Student: What is the target, and where is the site?

Tutor: It is pyruvate synthase, possibly a single domain of the enzyme. The site spreads across a helical face, strands and neighbouring loops. Every structure and outcome here is a model's prediction, and none is an experimental measurement.

Student: The target sequence is: MYEIRIHSRGGQGGVTAAKLLALAAFRDGKHATACPFYGAERRGAPVVSFVRIDDEPIKVYSQIHEPDLVIVLDTSIMDVVDVLDGLKADGTVLLNSAHPVAGCNGTCRHVDLTGIALAQNLVIAGSPILNTPVLGALAKMGVVTLPSAEQAIREMFSDERNVKAARAAYEELKI

The starting binder, an 80-residue minibinder, is: GRRRRDEALGDFGVFFPPPAELDRVLRELLAEAEERGDDATADEARDLRRRLREAVRLRGKARWKAYDAVFMEVTDAYYR

Predicted structure:
């Protein structure tokens, strides 16, 4: 089982990113779940979402305490939350950032998802759409295939700029 | 089998929280809203509980669409 924790601000599409990722994994022939964390702290708190991917059916909906991958859609969250908490020793972090982030050595990859969304004019209510370009970065990391990420995006969104943003993130992320 | 697989998923085979978990979250949200006199949130929670009951009676794509809408709105209300 591959376990993913997503950190986002409210309105940044973290739950939608979790749904897209699970759907892309399903299109790859895997089983997947996407669940937000329904914990005690919620008002004004960062949103946490969980994704599980496995070759076998999944019946677990609980918190992911030891993720294989942590995704941070807004690095300002790192000022108030230990986003690395419970990350496995061989685990990876994907940051929405144009630059490397201090305290995240060797395990962290970064890509400017915000810049990509803005370049495609993918903005709703003044906020860049992060949930589709992040699928391209995840495809580059081998979490899902790029064709399945694009298919999942097209099933949820009709605007082709979303697929273009995912492809841009795929090309821009360096492994 | 198929019926159990469809209760929380849609036609895509992707698991969402089961209906009982969403209703638990909604009951907690409603109780807290009522205690603090937040009528707007209480009305939203009651509406979502009704829509959840309606969604689970549907089948196929209609169930998936209705369930997904309730799921997203419960999550938005929870984090608001």
């Amino acid at each position: 089982m591959y376990e993913i924790r997503i950190h986002s601000r409210g309105g940044q599409g973290g739950v939608t990113a979790a749904k897209l990722l699970a759907l892309a994994a399903f299109r790859d022939g895997k089983h997947a779940t996407a669940c937000p964390f329904y914990g005690a702290e919620r008002r004004g708190a960062p949103v946490v979402s969980f994704v599980r991917i496995d070759d076998e059916p999944i019946k677990v909906y609980s918190q992911i305490h030891e993720p294989d991958l942590v995704i941070v859609l807004d690095t300002s969250i790192m000022d108030v939350v230990d986003v690395l908490d419970g990350l496995k020793a061989d685990g990876t972090v994907l940051l929405n950032s144009a630059h490397p982030v201090a305290g995240c050595n060797g395990t962290c990859r970064h890509v400017d998802l915000t810049g990509i969304a803005l370049a495609q004019n993918l903005v709703i209510a003044g906020s860049p759409i992060l949930n589709t370009p992040v699928l391209g970065a995840l495809a580059k990391m081998g979490v899902v295939t790029l064709p399945s990420a694009e298919q999942a995006i097209r099933e949820m969104f009709s605007d082709e700029r979303n697929v273009k943003a995912a492809r841009a993130a795929y090309e821009e992320l360096k492994i | 089998g198929r019926r159990r697989r469809d209760e929380a998923l849609g036609d895509f085979g992707v698991f969402f929280p089961p209906p009982a978990e969403l209703d638990r979250v909604l009951r907690e949200l409603l109780a807290e809203a009522e205690e603090r006199g937040d009528d707007a949130t209480a009305d939203e929670a009651r509406d979502l509980r009704r829509r959840l009951r309606e969604a689970v009676r549907l089948r196929g794509k209609a169930r998936w669409k209705a369930y997904d809408a309730v799921f997203m709105e419960v999550t938005d209300a929870y984090y608001r």

How do they meet?

Tutor: A binder loop lies near the target's Ala22, Thr33 and Tyr61, while the binder's first and third helices face target residues including Val15, Lys19, Tyr38 and Arg42. Each variant edits the template, meaning the best binder so far, and is compared with it.

Student: What happens with Ala8Leu, Phe15Met and Leu29Arg? Only Phe15, in the loop, has a steady contact, resting against the target's Thr33.

Tutor: Computed binding goes down sharply. The model cannot place this variant reliably, so there are no new contacts to read. Trading a flat ring for flexible methionine may unsettle the loop, but either companion edit could be responsible.

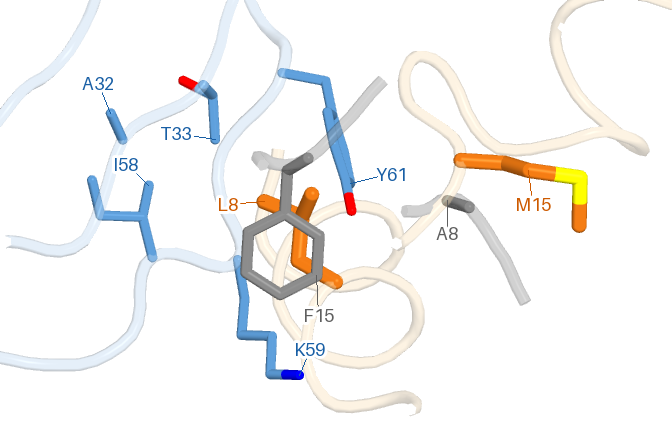
Phe15Met and Ala8Leu are overlaid on the template's pose near target Thr33 and Tyr61, with old side chains gray, new ones orange and target residues blue. These views use one predicted model apiece and draw its polar contacts as dashes; a bond that most other predictions lack is treated as absent in the text.

Student: How about Arg4Leu, Phe16Tyr and Thr75Trp? Arg4 has no lasting contact, and Phe16 grazes the target's Lys19, Ala34 and Tyr61. Thr75, in the third helix, lies against the target's Pro36 and Tyr38, hydrogen-bonding to the latter.

Tutor: The variant comes out behind in the prediction, with an uncertain placement. Tryptophan is much bigger than threonine and might crowd that spot.

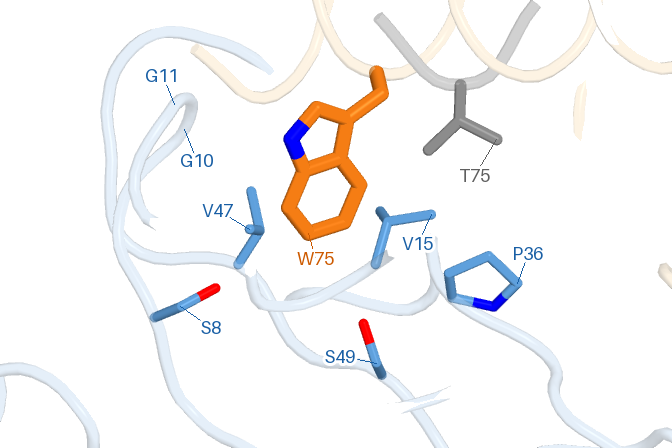
Thr75Trp is shown with target Val15, Pro36 and Val47.

Student: Take Phe15Trp with Arg80Val. Phe15 leans on the target's Thr33, and the terminal Arg80 just brushes its Arg43 and Gly44.

Tutor: This binder is much less likely to bind, by the model, and no dependable pose emerges. The loop may lack room for a larger ring, though the terminal edit could contribute.

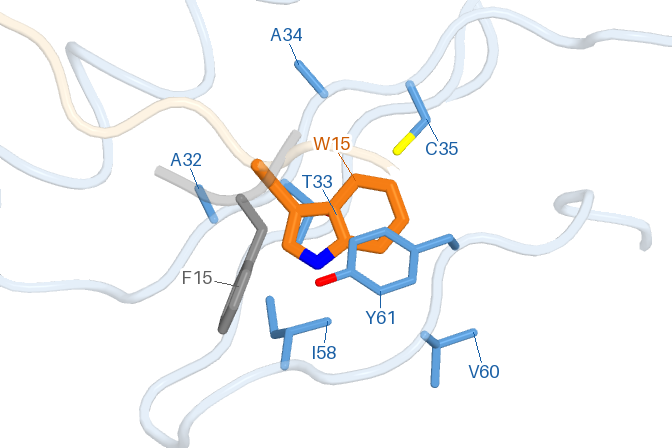
Phe15Trp is overlaid on the template's pose beside target Ala32, Thr33 and Ala34.

Student: What do Thr75Asn and Tyr79Leu do? Thr75 touches the target's Pro36 and Tyr38. Tyr79, also in the third helix, hydrogen-bonds to the backbone of target Phe37 and sits against Val47.

Tutor: The modelled interaction gets far weaker, and the arrangement is unresolved. Leucine cannot make tyrosine's side-chain hydrogen bond, and asparagine's amide may fit poorly where threonine sat.

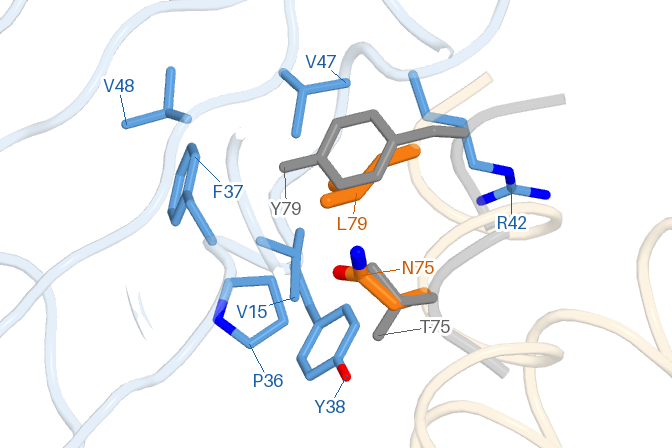
Tyr79Leu and Thr75Asn are overlaid on the template's pose near target Pro36, Phe37 and Val47.

Student: And Phe12Ile with Phe16Tyr? Both loop rings make only glancing contact, Phe12 with the target's Leu23 and Phe26, and Phe16 with its Lys19, Ala34 and Tyr61.

Tutor: Computed binding is essentially unchanged, so the template stays. Ile12 has no steady partner, while Tyr16 skims the same residues as before. Such light contacts probably contribute little. This also makes Phe16Tyr a less likely cause of the setback alongside Thr75Trp.

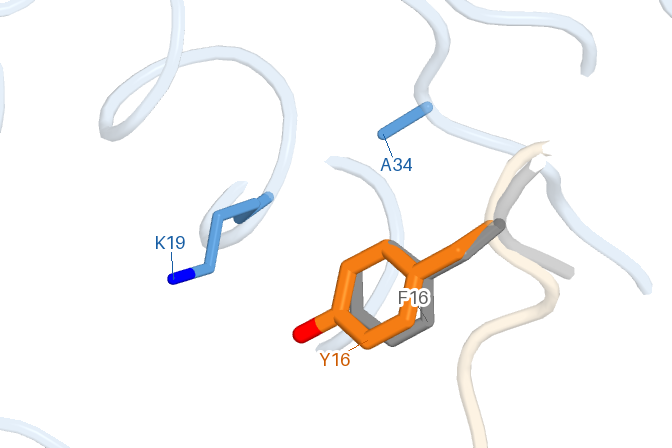
Phe16Tyr is shown with target Lys19 and Ala34.

Student: Consider Leu22Ile and Tyr78Arg. Leu22 in the first helix and Tyr78 in the third both press on the target's Tyr38, and Tyr78 hydrogen-bonds to the backbone of target Gly39.

Tutor: The pair is predicted to weaken binding, leaving the pose in doubt. Arginine replaces a ring with a positive charge near the target's Arg42, which could be repulsive. Isoleucine also reshapes the surface offered to Tyr38.

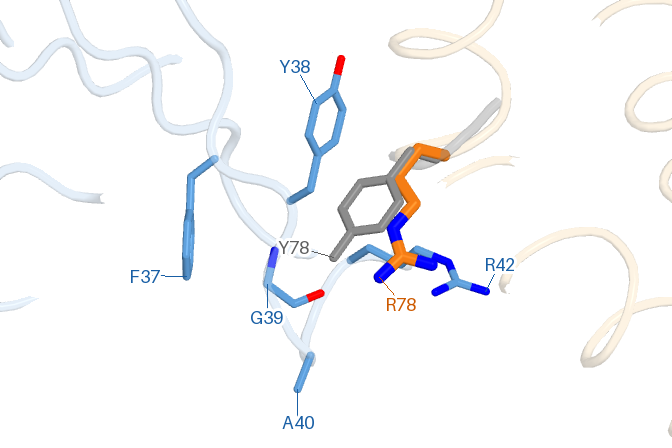
Tyr78Arg is overlaid on the template's pose near target Tyr38, Gly39 and Arg42.

Student: What about Leu22Val, Tyr78Met and Arg80His? These replace the same neighbours of the target's Tyr38, plus the lightly engaged terminal residue.

Tutor: They come out far behind in the prediction, with no trustworthy complex. Valine is shorter than leucine and methionine has no ring, so the target's Tyr38 may lose support from both helices. Methionine is neutral, so charge cannot explain both setbacks involving position 78.

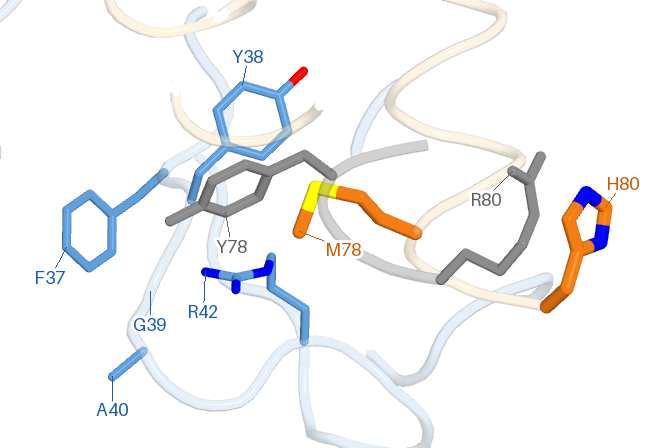
Tyr78Met and Arg80His are shown with target Tyr38, Gly39 and Arg42.

Student: How do Glu32Tyr and Val74Phe fare? Glu32, in the first helix, forms a salt bridge with the target's Arg42, while Val74 has no regular partner.

Tutor: Computed binding drops steeply, and the model finds no convincing placement. Neutral tyrosine cannot keep the salt bridge, a plausible cost, although extra bulk at position 74 might also interfere.

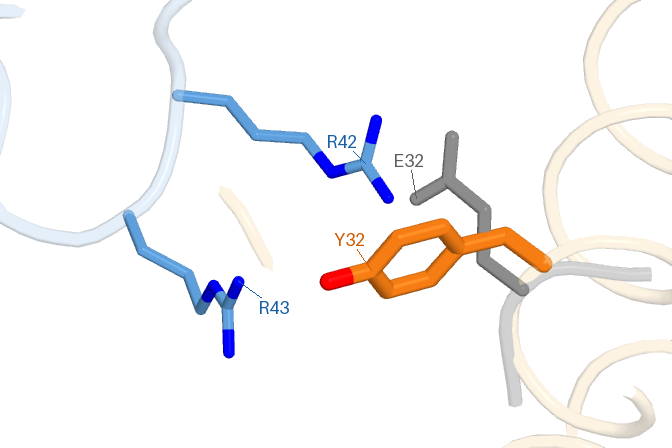
Glu32Tyr is overlaid on the template's pose beside target Arg42 and Arg43.

Student: Suppose the edits are Phe15Ile and Phe71Asn. Phe15 meets the target's Thr33, and Phe71, in the third helix, covers its Val15, Lys19 and Pro36.

Tutor: That variant is less likely to bind, by the model, and its contacts remain uncertain. Small, polar asparagine seems a poor cover for that largely nonpolar patch. Branched isoleucine could also constrain the loop.

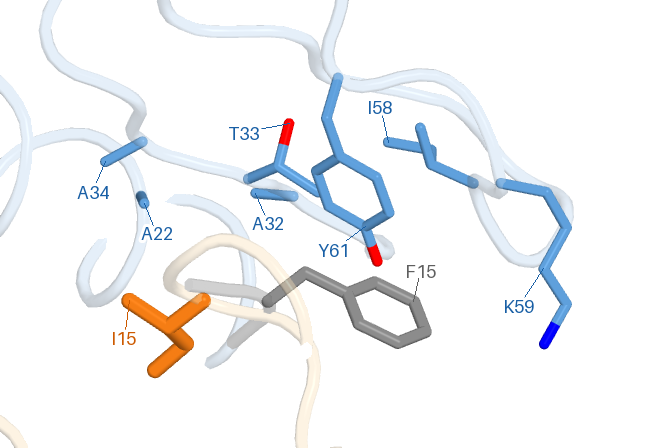
Phe15Ile is shown with target Ala32, Thr33 and Ala34.

Student: What of Pro18Ile and Thr75Met? The loop's Pro18 rests on the target's Tyr61, and Thr75 sits by its Pro36 and Tyr38.

Tutor: The modelled interaction weakens greatly, without a reliable pose. Removing proline may loosen the loop. Methionine, like tryptophan and asparagine, is larger than threonine, which suggests limited space at position 75.

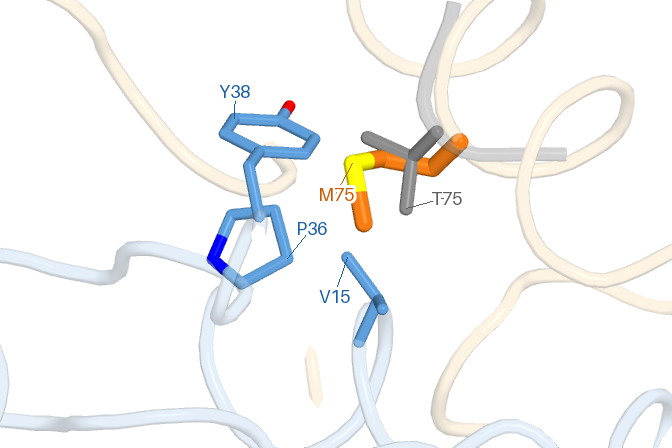
Thr75Met is overlaid on the template's pose near target Val15, Pro36 and Tyr38.

Student: How about Arg4Leu, Met72Leu and Tyr78Glu? Arg4 has no steady partner, Met72 lies on the target's Val15 and Lys19, and Tyr78 engages its Tyr38 and Gly39.

Tutor: These are predicted to weaken binding substantially, and the binder's position is unclear. Glutamate might seem suited to the target's nearby Arg42, but like arginine and methionine it gives up the ring. Leucine's different shape at 72 may matter too.

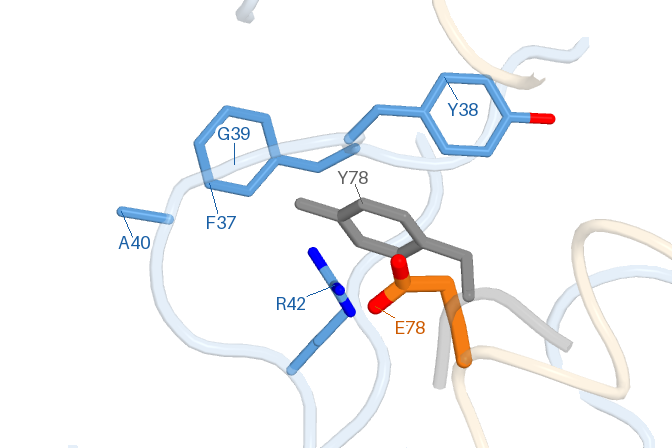
Tyr78Glu is overlaid on the template's pose near target Tyr38 and Arg42.

Student: Take Leu29Lys, Asp68Asn and Tyr79Asp. Leu29 makes no lasting contact, Asp68 forms a salt bridge with the target's Lys19, and Tyr79 reaches its Phe37 and Val47.

Tutor: The variant falls well behind in the prediction, and no pose is credible. Asparagine removes the charge that pairs with Lys19, while aspartate puts a short, charged group beside nonpolar Val47. Either could be costly.

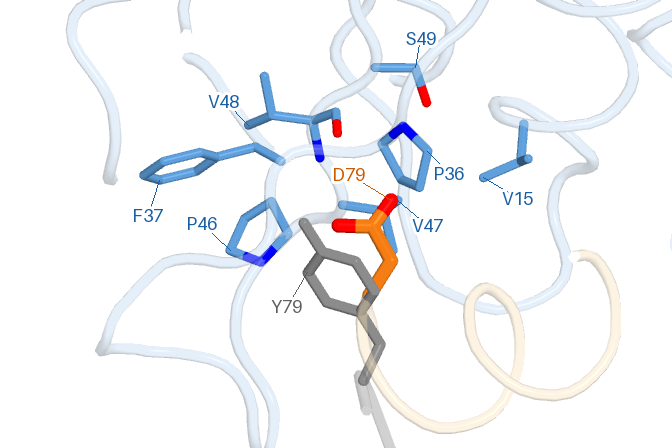
Tyr79Asp is overlaid on the template's pose near target Phe37 and Val47.

Student: What happens with Phe16Arg, Tyr78Phe and Tyr79Ala? Phe16 grazes the target around Lys19. The two tyrosines lie against its Tyr38 and Val47 and hydrogen-bond to its backbone.

Tutor: Computed binding goes down a long way, with the placement unsettled. Alanine strips away most of side chain 79, arginine brings positive charge near the target's Lys19, and phenylalanine lacks the hydroxyl. Their effects cannot be separated here.

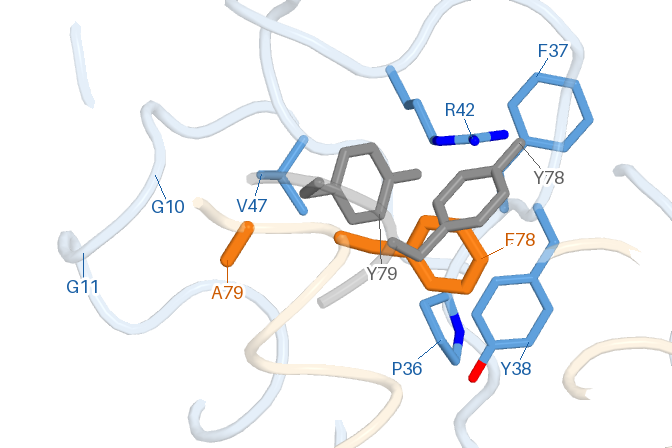
Tyr79Ala and Tyr78Phe are overlaid on the template's pose near target Tyr38, Arg42 and Val47.

Student: And Phe15Gly with Thr75Ser? Phe15 leans on the target's Thr33, while Thr75 contacts its Pro36 and hydrogen-bonds to its Tyr38.

Tutor: The modelled interaction gets stronger, and both edits enter the template. Gly15 makes backbone-to-backbone hydrogen bonds with the target's Ala32 and Ala34, and Ser75 nestles against its Val15. The binder's Val14 gains contact with target Leu23 and Thr33, and its Val74 with target Tyr38.

Glycine probably lets the loop approach the target's strand, as methionine, tryptophan and isoleucine might not. Serine keeps a hydroxyl in less space. Neither edit can take the credit alone.

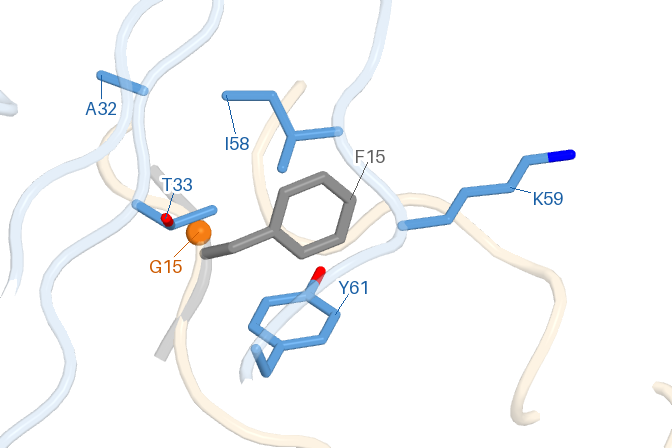
Phe15Gly is shown with target Ala32, Thr33 and Tyr61.

Student: From that template, what do Gly15Trp and Glu32Tyr do? Gly15 pairs with the backbone of target Ala32 and Ala34, and Glu32 with the charge of target Arg42.

Tutor: The result is far less likely to bind, by the model, and has no clear pose. Tryptophan could obstruct the backbone pairing, and tyrosine forfeits the salt bridge. Both replacements appear in earlier setbacks, always with other edits.

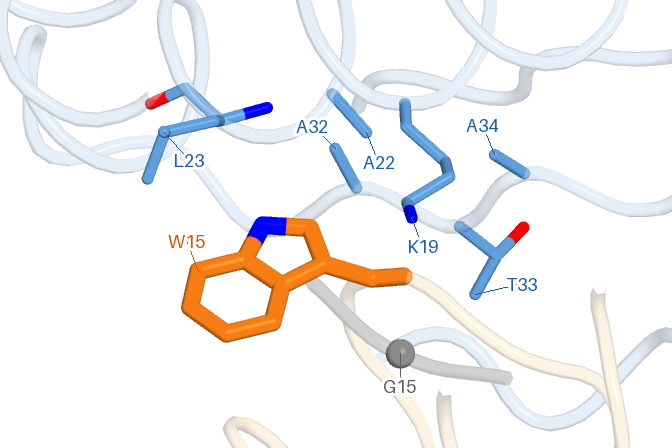
Gly15Trp is shown with target Ala32, Thr33 and Ala34.

Student: Consider Asp23Glu, Ala77Leu and Tyr78Phe. The first two positions have no steady target contact. In this template, Tyr78 lies against the target's Tyr38 and Arg42 and hydrogen-bonds to the backbone of its Tyr38 and Gly39.

Tutor: The variant comes out far ahead in the prediction, and all three edits carry forward. Phe78 keeps the packing, and its backbone hydrogen-bonds to target Arg42. Glu23 and Leu77 remain without steady partners. The binder's Phe16 settles against target Lys19, and a like-charge encounter between binder Arg36 and target Arg42 disappears. Binder Val14 loses target Thr33, and binder Val74 loses target Tyr38.

The ring at 78 appears to matter more than its hydroxyl, so the earlier setback containing Tyr78Phe may stem from Phe16Arg or Tyr79Ala. Glu23 and Leu77 might stabilize the binder's helices, but the contacts do not fully explain so large a gain.

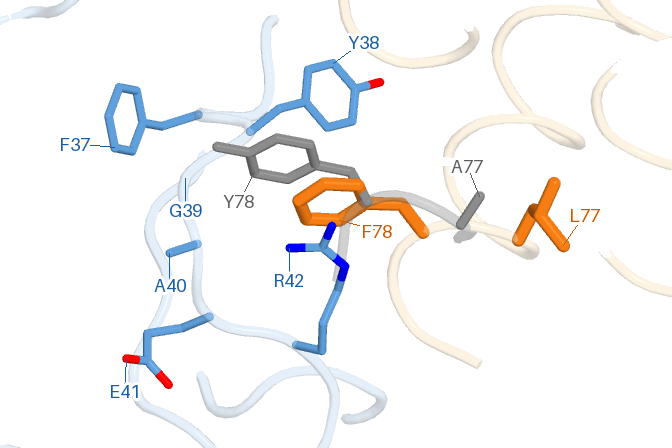
Tyr78Phe and Ala77Leu are shown with target Tyr38, Gly39 and Arg42.

Student: How about Leu22Ala and Tyr79Trp? Leu22 supports the target's Tyr38, and Tyr79 now fits against its Gly10, Val15, Arg42 and Val47.

Tutor: Computed binding falls markedly, and the complex becomes uncertain. Alanine may be too short to reach Tyr38, while tryptophan may overfill the space tyrosine occupies.

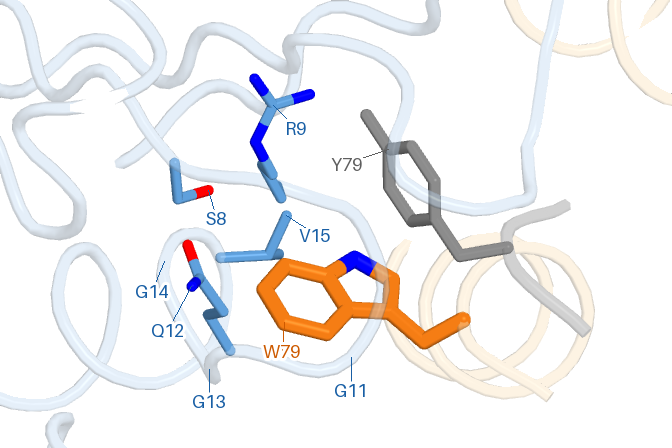
Tyr79Trp is shown with target Gly11, Gly14 and Val15.

Student: What about Glu21Arg and Phe71Tyr? Glu21 only skirts the target's Tyr38, and Phe71 lies on its Val15 and Pro36.

Tutor: They are predicted to weaken binding considerably, with no secure placement. Tyrosine's hydroxyl may be unwelcome on that nonpolar patch, echoing the polar asparagine there, though the charge reversal at 21 could also be responsible.

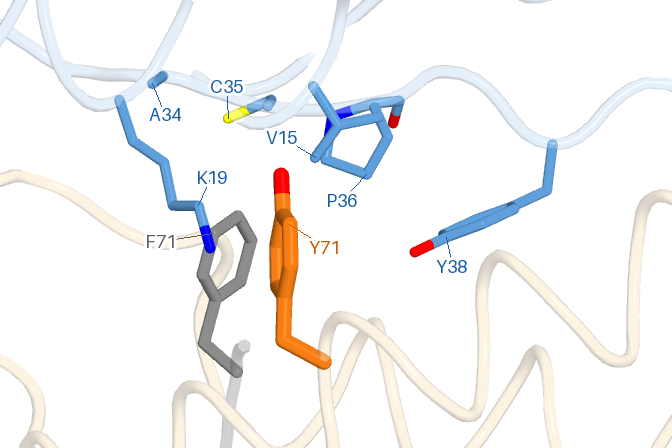
Phe71Tyr is shown with target Val15, Lys19 and Pro36.

Student: Which design is best overall?

Tutor: The template carrying Phe15Gly, Asp23Glu, Thr75Ser, Ala77Leu and Tyr78Phe. It comes out far ahead of the start in the prediction, and the model is confident of its interface.

Its sequence is: GRRRRDEALGDFGVGFPPPAELERVLRELLAEAEERGDDATADEARDLRRRLREAVRLRGKARWKAYDAVFMEVSDLFYR

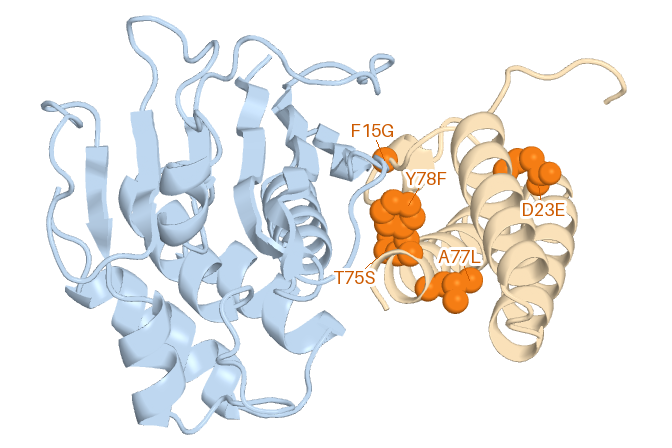
The whole final complex shows the target in pale blue and the binder in pale orange, with side chains that differ from the start as orange spheres.

Student: What does this target want from a binder?

Tutor: The predictions favor a loop that lies close to the target's strand, with Gly15 pairing to the backbone of target Ala32 and Ala34. Around it, nonpolar Val14, Phe16, Pro17 and Pro18 cover target Ala22, Leu23, Lys19, Cys35 and Tyr61.

On the helices, they favor Leu22, Val25 and aromatic Phe78 around the target's Tyr38, with a small Ser75 hydrogen-bonding to it. Phe71 covers target Val15 and Pro36, Met72 rests on target Lys19, and Tyr79 fits between target Gly10, Val15, Arg42 and Val47. Acidic Glu32 and Asp68 pair with the target's Arg42 and Lys19.

Since every variant combines edits, the cautions are inferences. The predictions argue against bulk at 15 or 75, shrinking Leu22, adding polarity at 71, losing the ring at 78, replacing Tyr79, and neutralizing either of those acidic residues.